# Minibinder replacements against an MmcQ/YjbR family protein

The binder covers the N-terminal tail of its target, the helix that follows, the loop beyond that helix and a small part of a later helix. This surface mixes nonpolar side chains with several acidic ones. The target is an MmcQ/YjbR family DNA-binding protein from Agromyces seonyuensis, and the 91-residue binder meets it with helices 3 and 4 and the loop between them.

Target sequence: MTMSAAEQFDLLADLLRADPDLDVDRRDSSLVVGERAFAHLDGTALVVLLPESRAVDLIDRDIAKPAAGDAPDGAHWVSIDDTSDWNELANEAHTFARGRLPGRES

Starting binder: SEEAASESEEERERRERERRRNIMNFLMFMLKILRKRARNGGLAEYYERLADVVEKLMRYNAAGASDEEIMQWMMLIMRLIERLEERAENQ

The predicted pose of the binder on its target:
Amino acid sequence: MTMSAAEQFDLLADLLRADPDLDVDRRDSSLVVGERAFAHLDGTALVVLLPESRAVDLIDRDIAKPAAGDAPDGAHWVSIDDTSDWNELANEAHTFARGRLPGRES
Amino acid sequence: SEEAASESEEERERRERERRRNIMNFLMFMLKILRKRARNGGLAEYYERLADVVEKLMRYNAAGASDEEIMQWMMLIMRLIERLEERAENQ
């Protein structure tokens, strides 16, 4: 028996929220920092927002697939089926989203 | 010997039960540590959140979730505990 994608997303969300340095909150099936969504569960896949160069690399290596969604210039949503990649890529997406928060540029 | 090269059904089942018991014992140990830390510091909320994760893993282990999946999450939890302890030492 294996854990469901929903169970693994619950663990991911709880783990990220247990890190005081990340300021992660959960909104239903989405993870946010500073009101910016950086990850969400879509069916059985984790969808994360990453810089374009990283997203293209992951897609070229068949680690990720393109995903729909509004993204800022230079970024793309990608879908990750392999749950063993979720924690690393969610942390990358978190770092990217945090670096784009309006107040952090000042 | 040839019997050492093949494993009986009963022997495989016993080995699997022992492995799950060992995983459960380690999860219980982690839970005990996290609860002790939650009582002793300014990071109590975060240690409590981690304890909730460990309790979920204990339930999944009891329900027969893959040992590999449980171990992967245990490793991530251990890394976060190390970071929380470093943060607590620097406060």
């Amino acid at each position: 028996m294996t854990m469901s994608a929903a169970e693994q997303f619950d663990l991911l969300a709880d783990l990220l929220r247990a890190d005081p340095d990340l300021d992660v909150d959960r909104r239903d099936s989405s993870l946010v920092v500073g009101e910016r969504a950086f990850a969400h569960l879509d069916g059985t896949a984790l969808v994360v927002l990453l810089p374009e160069s990283r997203a293209v690399d992951l897609i070229d290596r068949d680690i990720a697939k393109p995903a729909a969604g509004d993204a800022p210039d230079g970024a793309h949503w990608v879908s990750i089926d392999d749950t063993s990649d979720w924690n690393e890529l969610a942390n990358e997406a978190h770092t990217f989203a945090r670096g784009r928060l309006p107040g952090r540029e000042s | 010997s040839e019997e050492a090269a093949s494993e009986s059904e009963e022997e495989r089942e016993r080995r699997e039960r022992e492995r799950r018991r060992n995983i459960m014992n380690f999860l219980m140990f982690m839970l005990k540590i996290l609860r002790k830390r939650a009582r002793n510091g300014g990071l109590a909320e975060y240690y409590e959140r981690l304890a909730d994760v460990v309790e979920k893993l204990m339930r999944y282990n009891a329900a027969g979730a893959s040992d590999e999946e449980i171990m992967q999450w245990m490793m991530l939890i251990m890394r976060l505990i190390e970071r929380l302890e470093e943060r607590a030492e620097n406060q």

All structures and outcomes here are computed predictions, untested by experiment. Each trial modifies the running best, initially the starting binder, and is compared with it.

## Trial 1: L57W

Binder L57, in helix 3, rests against target L11. The replacement is predicted to hurt binding badly and is dropped. Tryptophan still touches L11, but the binder loses its hydrogen bonds to the backbone of target M1 and M3, along with one contact to A18. The large ring probably pushes the helices out of their original fit.

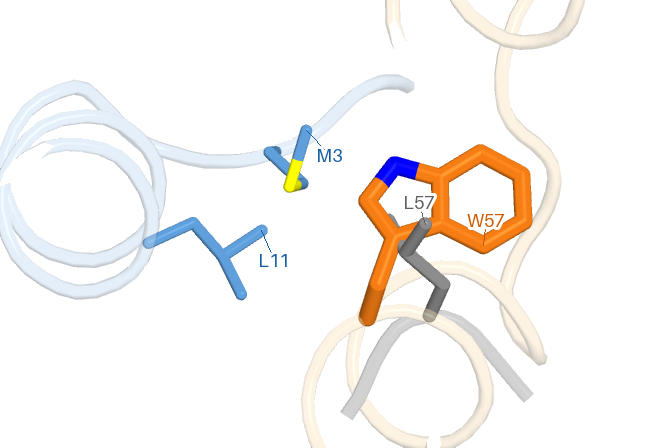
L57W beside target M3 and L11, with the old side chain gray, the new one orange and target residues blue. These views use one predicted model apiece and draw its polar contacts as dashes; the text counts only contacts that most of the models share.

## Trial 2: L80E

Binder L80, in helix 4, lies against target L15, A18 and D19. Upon L80E, the modelled complex forms less readily, so leucine stays. Glutamate keeps only the L15 contact, and binder W73 and L76 both lose theirs with that residue. A negative charge likely suits neither the nonpolar patch nor the acidic D19 beside it.

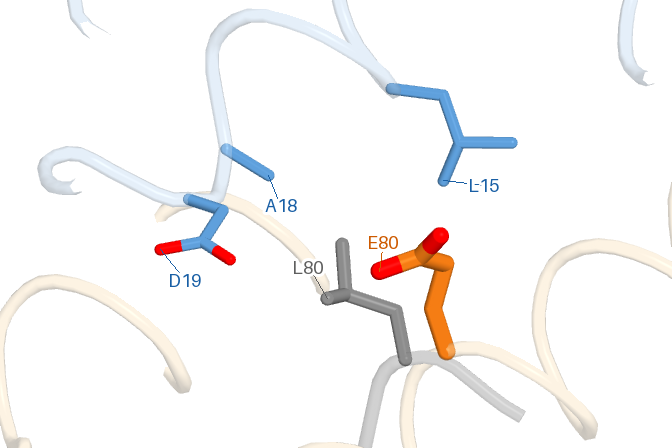
L80E with target L15, A18 and D19.

## Trial 3: A63E

Binder A63, in helix 3, only grazes target M1. Of the running best and the A63E variant, neither is the better predicted binder, and alanine is retained. The glutamate sits near the like charge of target E7 without evident cost, perhaps because it can turn toward solvent at this edge.

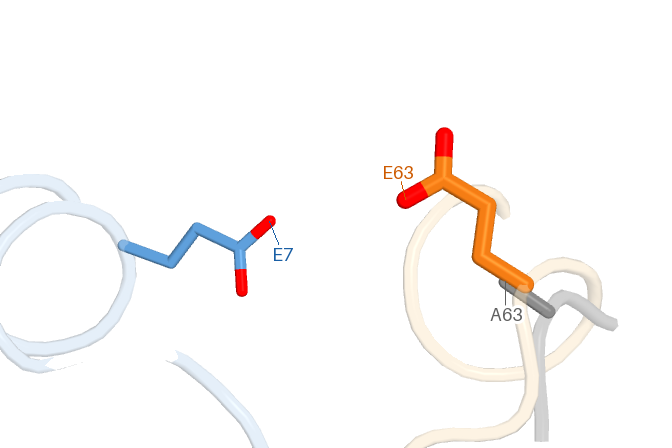
A63E near target E7.

## Trial 4: L76Y

Binder L76, in helix 4, contacts target L15 and N87. Should the binder carry L76Y, its affinity is expected to hold steady, so the replacement is not adopted. Tyrosine touches the same two residues, suggesting room for a ring but nothing extra for it to gain.

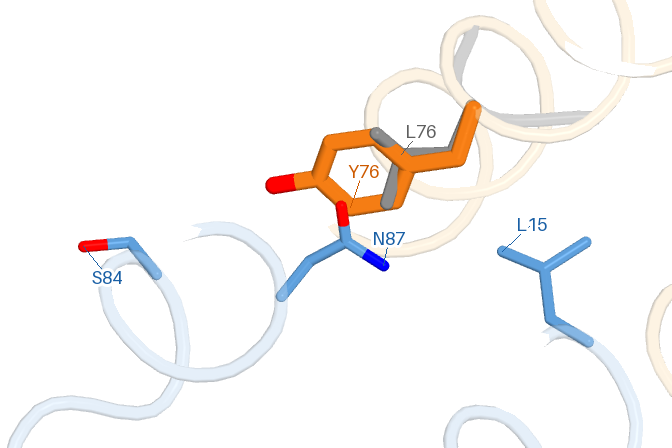
L76Y with target L15, S84 and N87.

## Trial 5: F29A+V53I+R83K

Binder F29, in helix 2, has no lasting target contact. V53, in helix 3, touches target D14, and R83, in helix 4, forms a salt bridge with target D19. With these three replacements, predicted binding goes up, and the variant becomes the running best.

I53 reaches target L15 as well as D14, K83 bridges both D19 and D21, and A29 stays off the interface. Fuller nonpolar packing and an additional charge pair are plausible contributors, but no replacement can be credited individually.

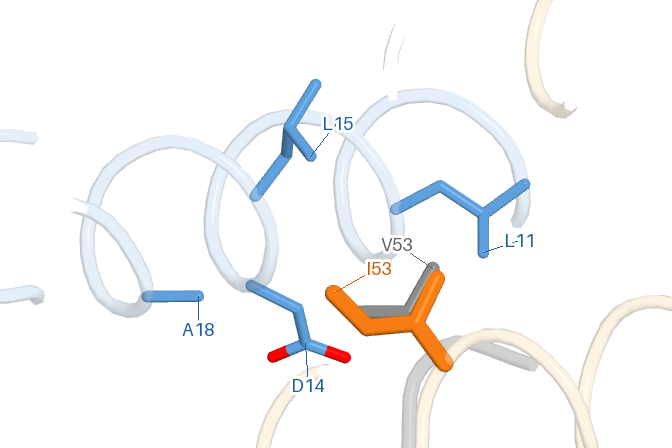
V53I among target L11, D14, L15 and A18.

## Trial 6: A65M

Binder A65, in the loop between helices 3 and 4, brushes target M1 and M3. The A65M variant performs worse than the running best in the prediction and is discarded. Methionine settles against M3, but the backbone hydrogen bond from binder S66 to target M1 disappears, as do the contacts of binder E69 with T2 and the M3 backbone. The new packing may displace the target's tail.

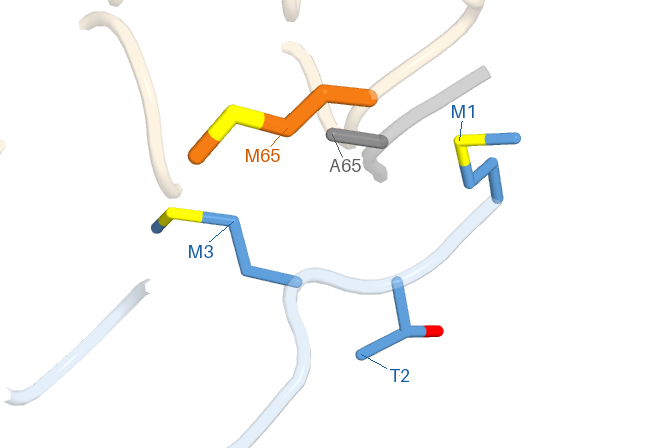
A65M beside target M1, T2 and M3.

## Trial 7: A65M+L80Y+K83L

In the running best, A65 lightly touches target M1 and M3, L80 meets A18 and D19, and K83 bridges D19 and D21. The combination seems to hurt predicted binding and is not kept.

M65 touches target M3, while Y80 trades A18 for L15 and hydrogen-bonds to target N87 and N91. L83 makes neither salt bridge. Losing those charge pairs could matter, but A65M is already unfavorable alone, so the effects of the other two remain unclear.

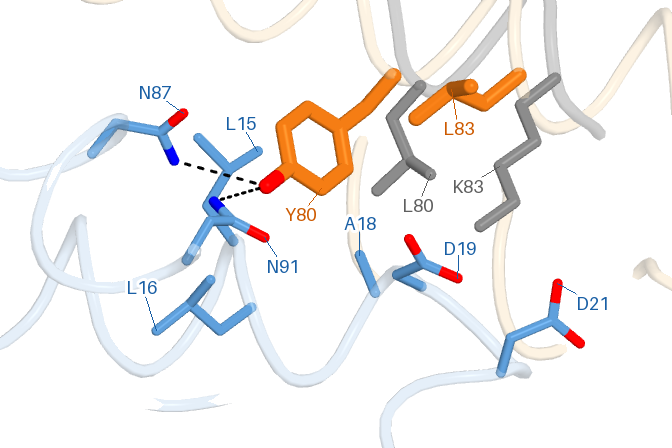
L80Y and K83L with target L15, A18, D19, D21, N87 and N91.

## Trial 8: L57W

Binder L57 still rests on target L11, now with isoleucine one turn away at position 53. With L57W in this background, the complex is predicted to form far less readily, and leucine remains. Tryptophan touches target M3 and L11, but binder K56 and Y60 lose L11, and S66 loses its bond to M1. As in trial 1, the ring appears too bulky for the site.

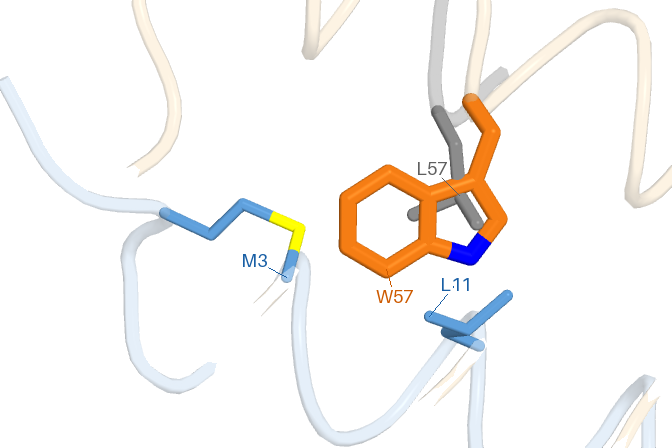
L57W with target M3 and L11.

## Trial 9: E69A

Binder E69, in helix 4, touches target T2 and M3 and hydrogen-bonds to T2, Q8 and the M3 backbone. Neither the running best nor E69A emerges as the better predicted binder, so glutamate stays. Alanine keeps only a faint contact with M3. The lost bonds may be worth little because water can satisfy these polar groups about as well.

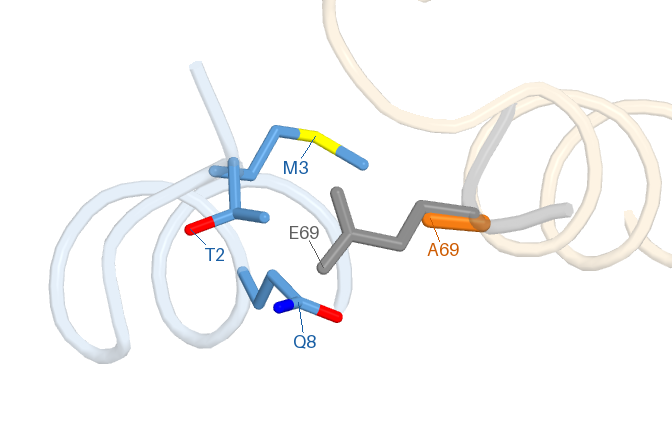
E69A beside target T2, M3 and Q8.

## Trial 10: Y46I+R49L+L57I

All three binder positions lie in helix 3. Y46 covers target A18, D19 and P20, R49 touches A18 and hydrogen-bonds to the R17 backbone, and L57 meets L11. Should the binder carry this set, its predicted affinity falls, so the set is dropped.

I46 retains only P20, L49 keeps A18 without the hydrogen bond, and I57 still touches L11. The bond from binder S66 to target M1 also goes. Thinner contact at both ends of the site may explain the decline, though no single replacement is isolated.

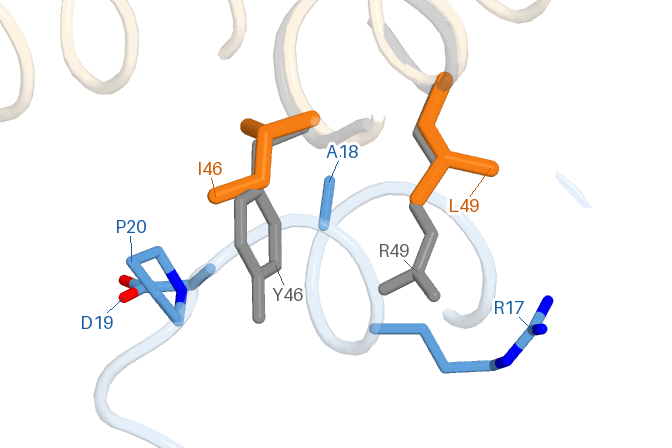
Y46I and R49L with target R17, A18, D19 and P20.

## Trial 11: L50I

Binder L50, in helix 3, sits against target A18. If you make L50I, computed binding stays put, and the running best is unchanged. Isoleucine only skims A18, which suggests that close packing here contributes little.

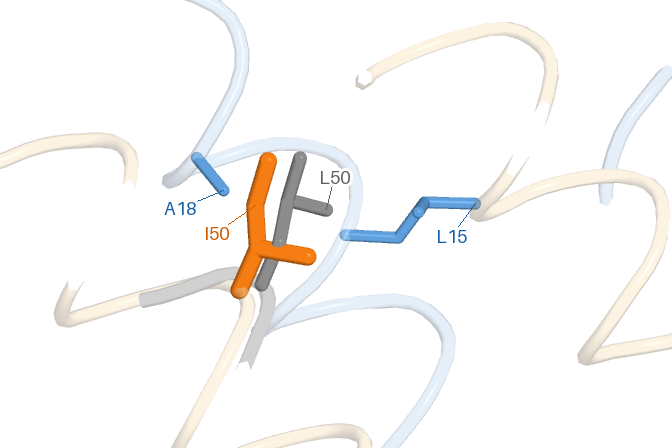
L50I near target L15 and A18.

## Trial 12: K56A+G64I+K83R

Binder K56, in helix 3, touches target L11 and forms a salt bridge with D14. G64, in the loop, grazes target M1, and K83 pairs with D19 and D21. In the prediction, this variant performs far worse than the running best and is set aside.

A56 loses the salt bridge and most contact with L11, and binder L57 loses L11 too. I64 makes a backbone hydrogen bond with target T2, while the S66 bond to M1 vanishes. R83 preserves both salt bridges, so removing lysine 56 or restricting the flexible glycine seems the likelier cause.

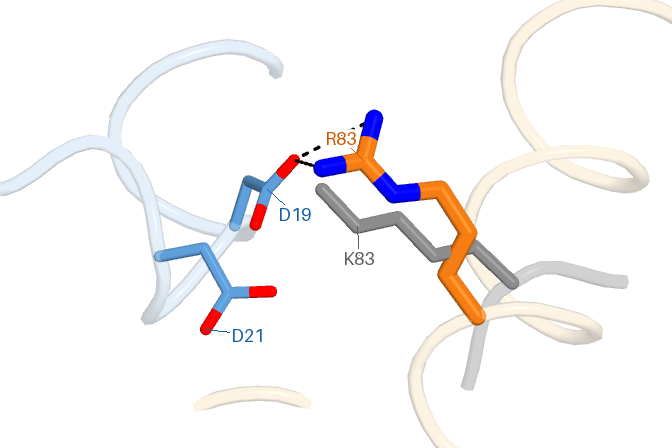
K83R with target D19 and D21.

## Trial 13: Y46H+G64E+A65Q

Binder Y46 lies across target A18, D19 and P20, while G64 and A65 make only glancing contact with the target's tail. These replacements seem not to matter for predicted binding and are not carried forward.

H46 keeps P20 and hydrogen-bonds to the A18 backbone, and E64 hardly reaches M1. Q65 contacts M1 and M3 and bonds to the M3 backbone. Polar residues appear tolerated at these edges, although gains and losses could be cancelling.

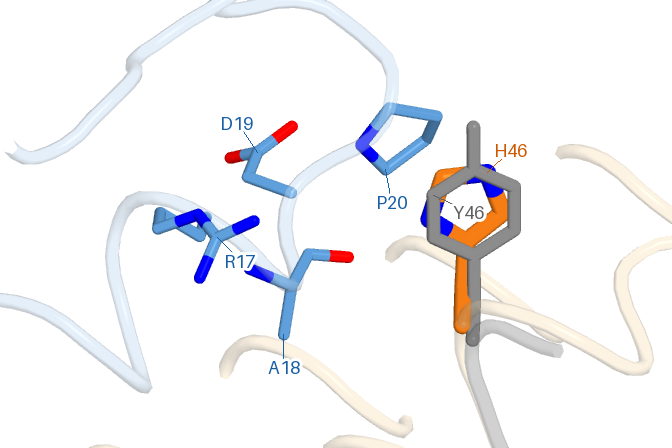
Y46H with target R17, A18, D19 and P20.

## Trial 14: Y60F

Binder Y60, in helix 3, contacts target M3, E7 and L11. Upon Y60F, the modelled complex forms as readily as before, and tyrosine is retained. Phenylalanine keeps all three contacts, so the ring probably does the work without help from the hydroxyl.

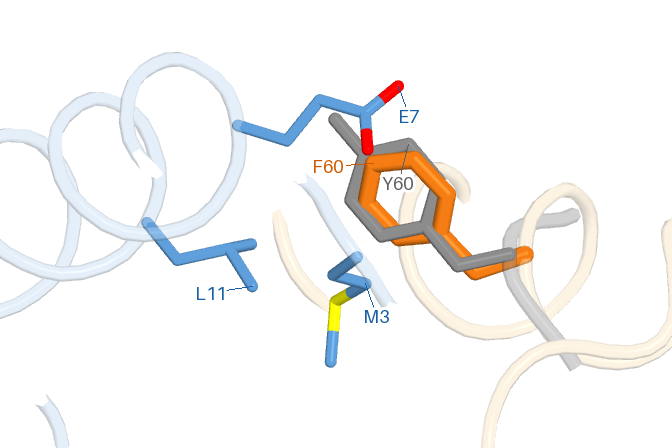
Y60F against target M3, E7 and L11.

## Trial 15: A65K

Binder A65 lightly contacts target M1 and M3. Of the running best and the A65K variant, the better predicted binder is the variant, which becomes the new running best.

Lysine lies along M1 and M3 and forms a salt bridge with target E7, while the existing bonds to the tail survive. Its charge is the likely advantage, since methionine also reaches M3 yet fares worse, and glutamine brings no net gain in its combination.

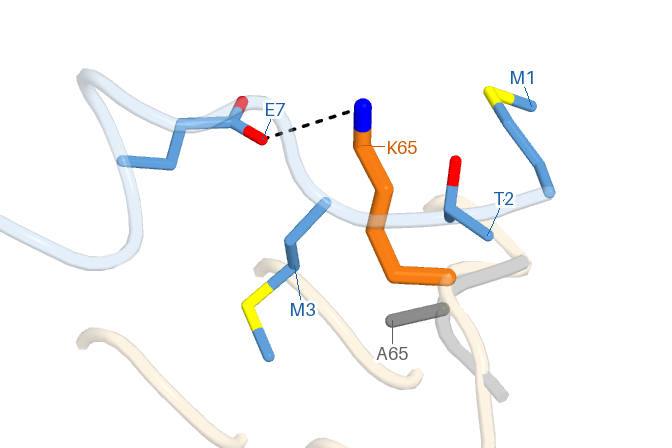
A65K with target M1, T2, M3 and E7.

## Trial 16: S66D

Binder S66, in the loop, shares a backbone-to-backbone hydrogen bond with target M1. With S66D, affinity is expected to hold steady, and serine stays. Aspartate makes the same bond, as is reasonable for an interaction that uses no side-chain atoms.

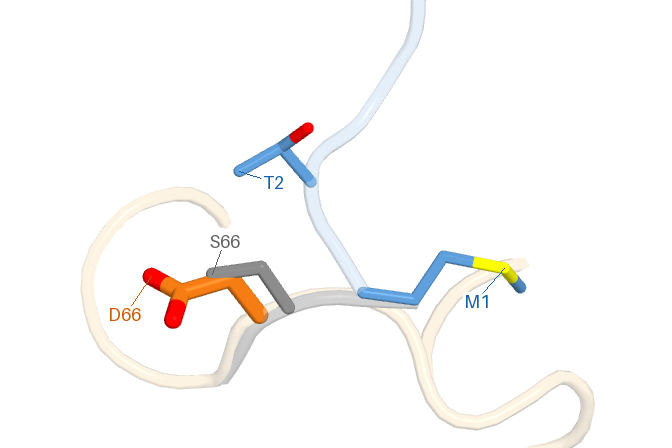
S66D beside target M1 and T2.

## Trial 17: Y46F+Y60E+K65Y

Binder Y46 covers target A18, D19 and P20. Y60 meets target M3, E7 and L11, and K65 touches M1 and M3 while pairing with E7. If you make all three replacements, predicted binding goes down, so none is kept.

F46 preserves its contacts, but E60 keeps only M3 and brings a negative charge near E7. Y65 spreads along the tail and hydrogen-bonds to E7 in place of the salt bridge. Less favorable charge around E7 and lost cover on L11 are plausible causes that this trial cannot separate.

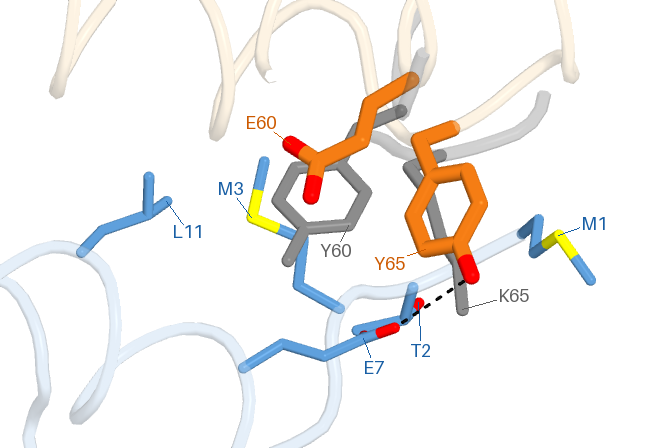
K65Y and Y60E with target M1, T2, M3, E7 and L11.

## Trial 18: K56Y+E69L+L80F

Binder K56 now bridges target D10 and D14 and touches L11. E69 hydrogen-bonds to target Q8 and the M3 backbone, and L80 meets A18 and D19. The variant is predicted to perform far worse than the running best and is dropped.

Y56 touches M3 and L11 and hydrogen-bonds to E7, but both salt bridges go, and binder L57 and Y60 lose L11. L69 contacts M3 and Q8 without hydrogen bonds, and F80 adds L15. Since E69A is tolerated, lost charge pairs and disturbed packing around L11 look more important than those hydrogen bonds, though the replacements are not tested separately.

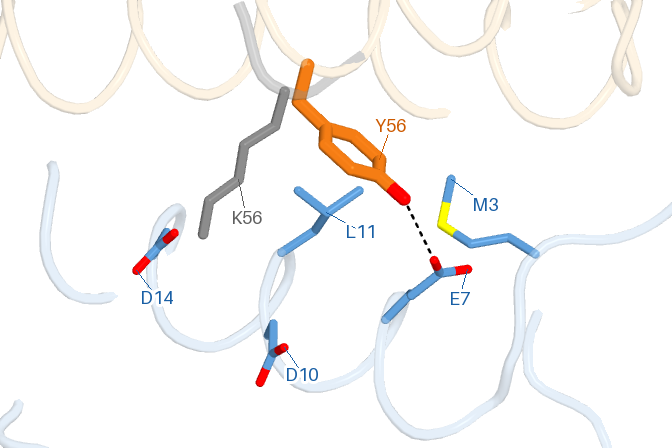
K56Y with target M3, E7, D10, L11 and D14.

## The best design: F29A+V53I+A65K+R83K

The best design overall combines the replacements from trials 5 and 15. Its predicted binding is far better than that of the starting binder, and its interface is modelled with confidence.

Final binder: SEEAASESEEERERRERERRRNIMNFLMAMLKILRKRARNGGLAEYYERLADIVEKLMRYNAAGKSDEEIMQWMMLIMRLIEKLEERAENQ

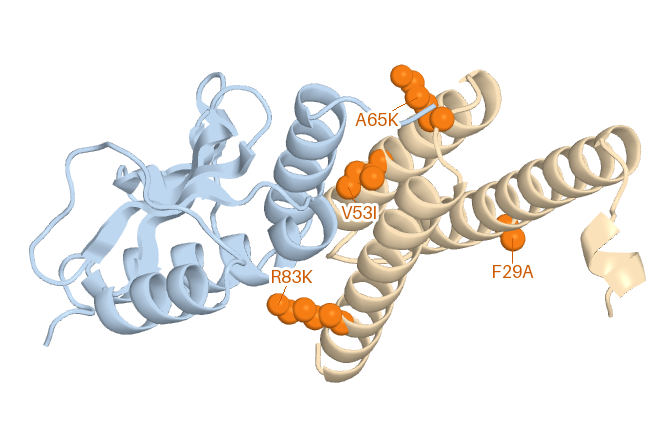
The whole final complex, with the target pale blue, the binder pale orange and side chains that differ from the start as orange spheres.

## What this target wants from a binder

The predictions favor a closely fitted nonpolar center. Binder I53, L57, W73, L76 and an aromatic ring at 60 cover target L11 and L15, while Y46 and L80 extend the interface toward A18 and D19. W73 is never varied, so its importance is inferred from contacts alone.

Around that center, they favor positive side chains facing the target's acids: K65 with E7, K56 with D10 and D14, and K83 and R87 with D19 and D21. Only K65 has its benefit isolated, but every combination that removes the charge at 56 or 83 fares worse.

The binder loop is best left in place against the target's tail, since every variant that loses the backbone bond from position 66 to M1 has weaker predicted binding. Positions 50, 63, 66, 69 and 76 tolerate the single replacements tried. The predictions argue against tryptophan at 57, glutamate at 80 and methionine at 65, and more tentatively against aromatic rings at 80 or an acid at 60.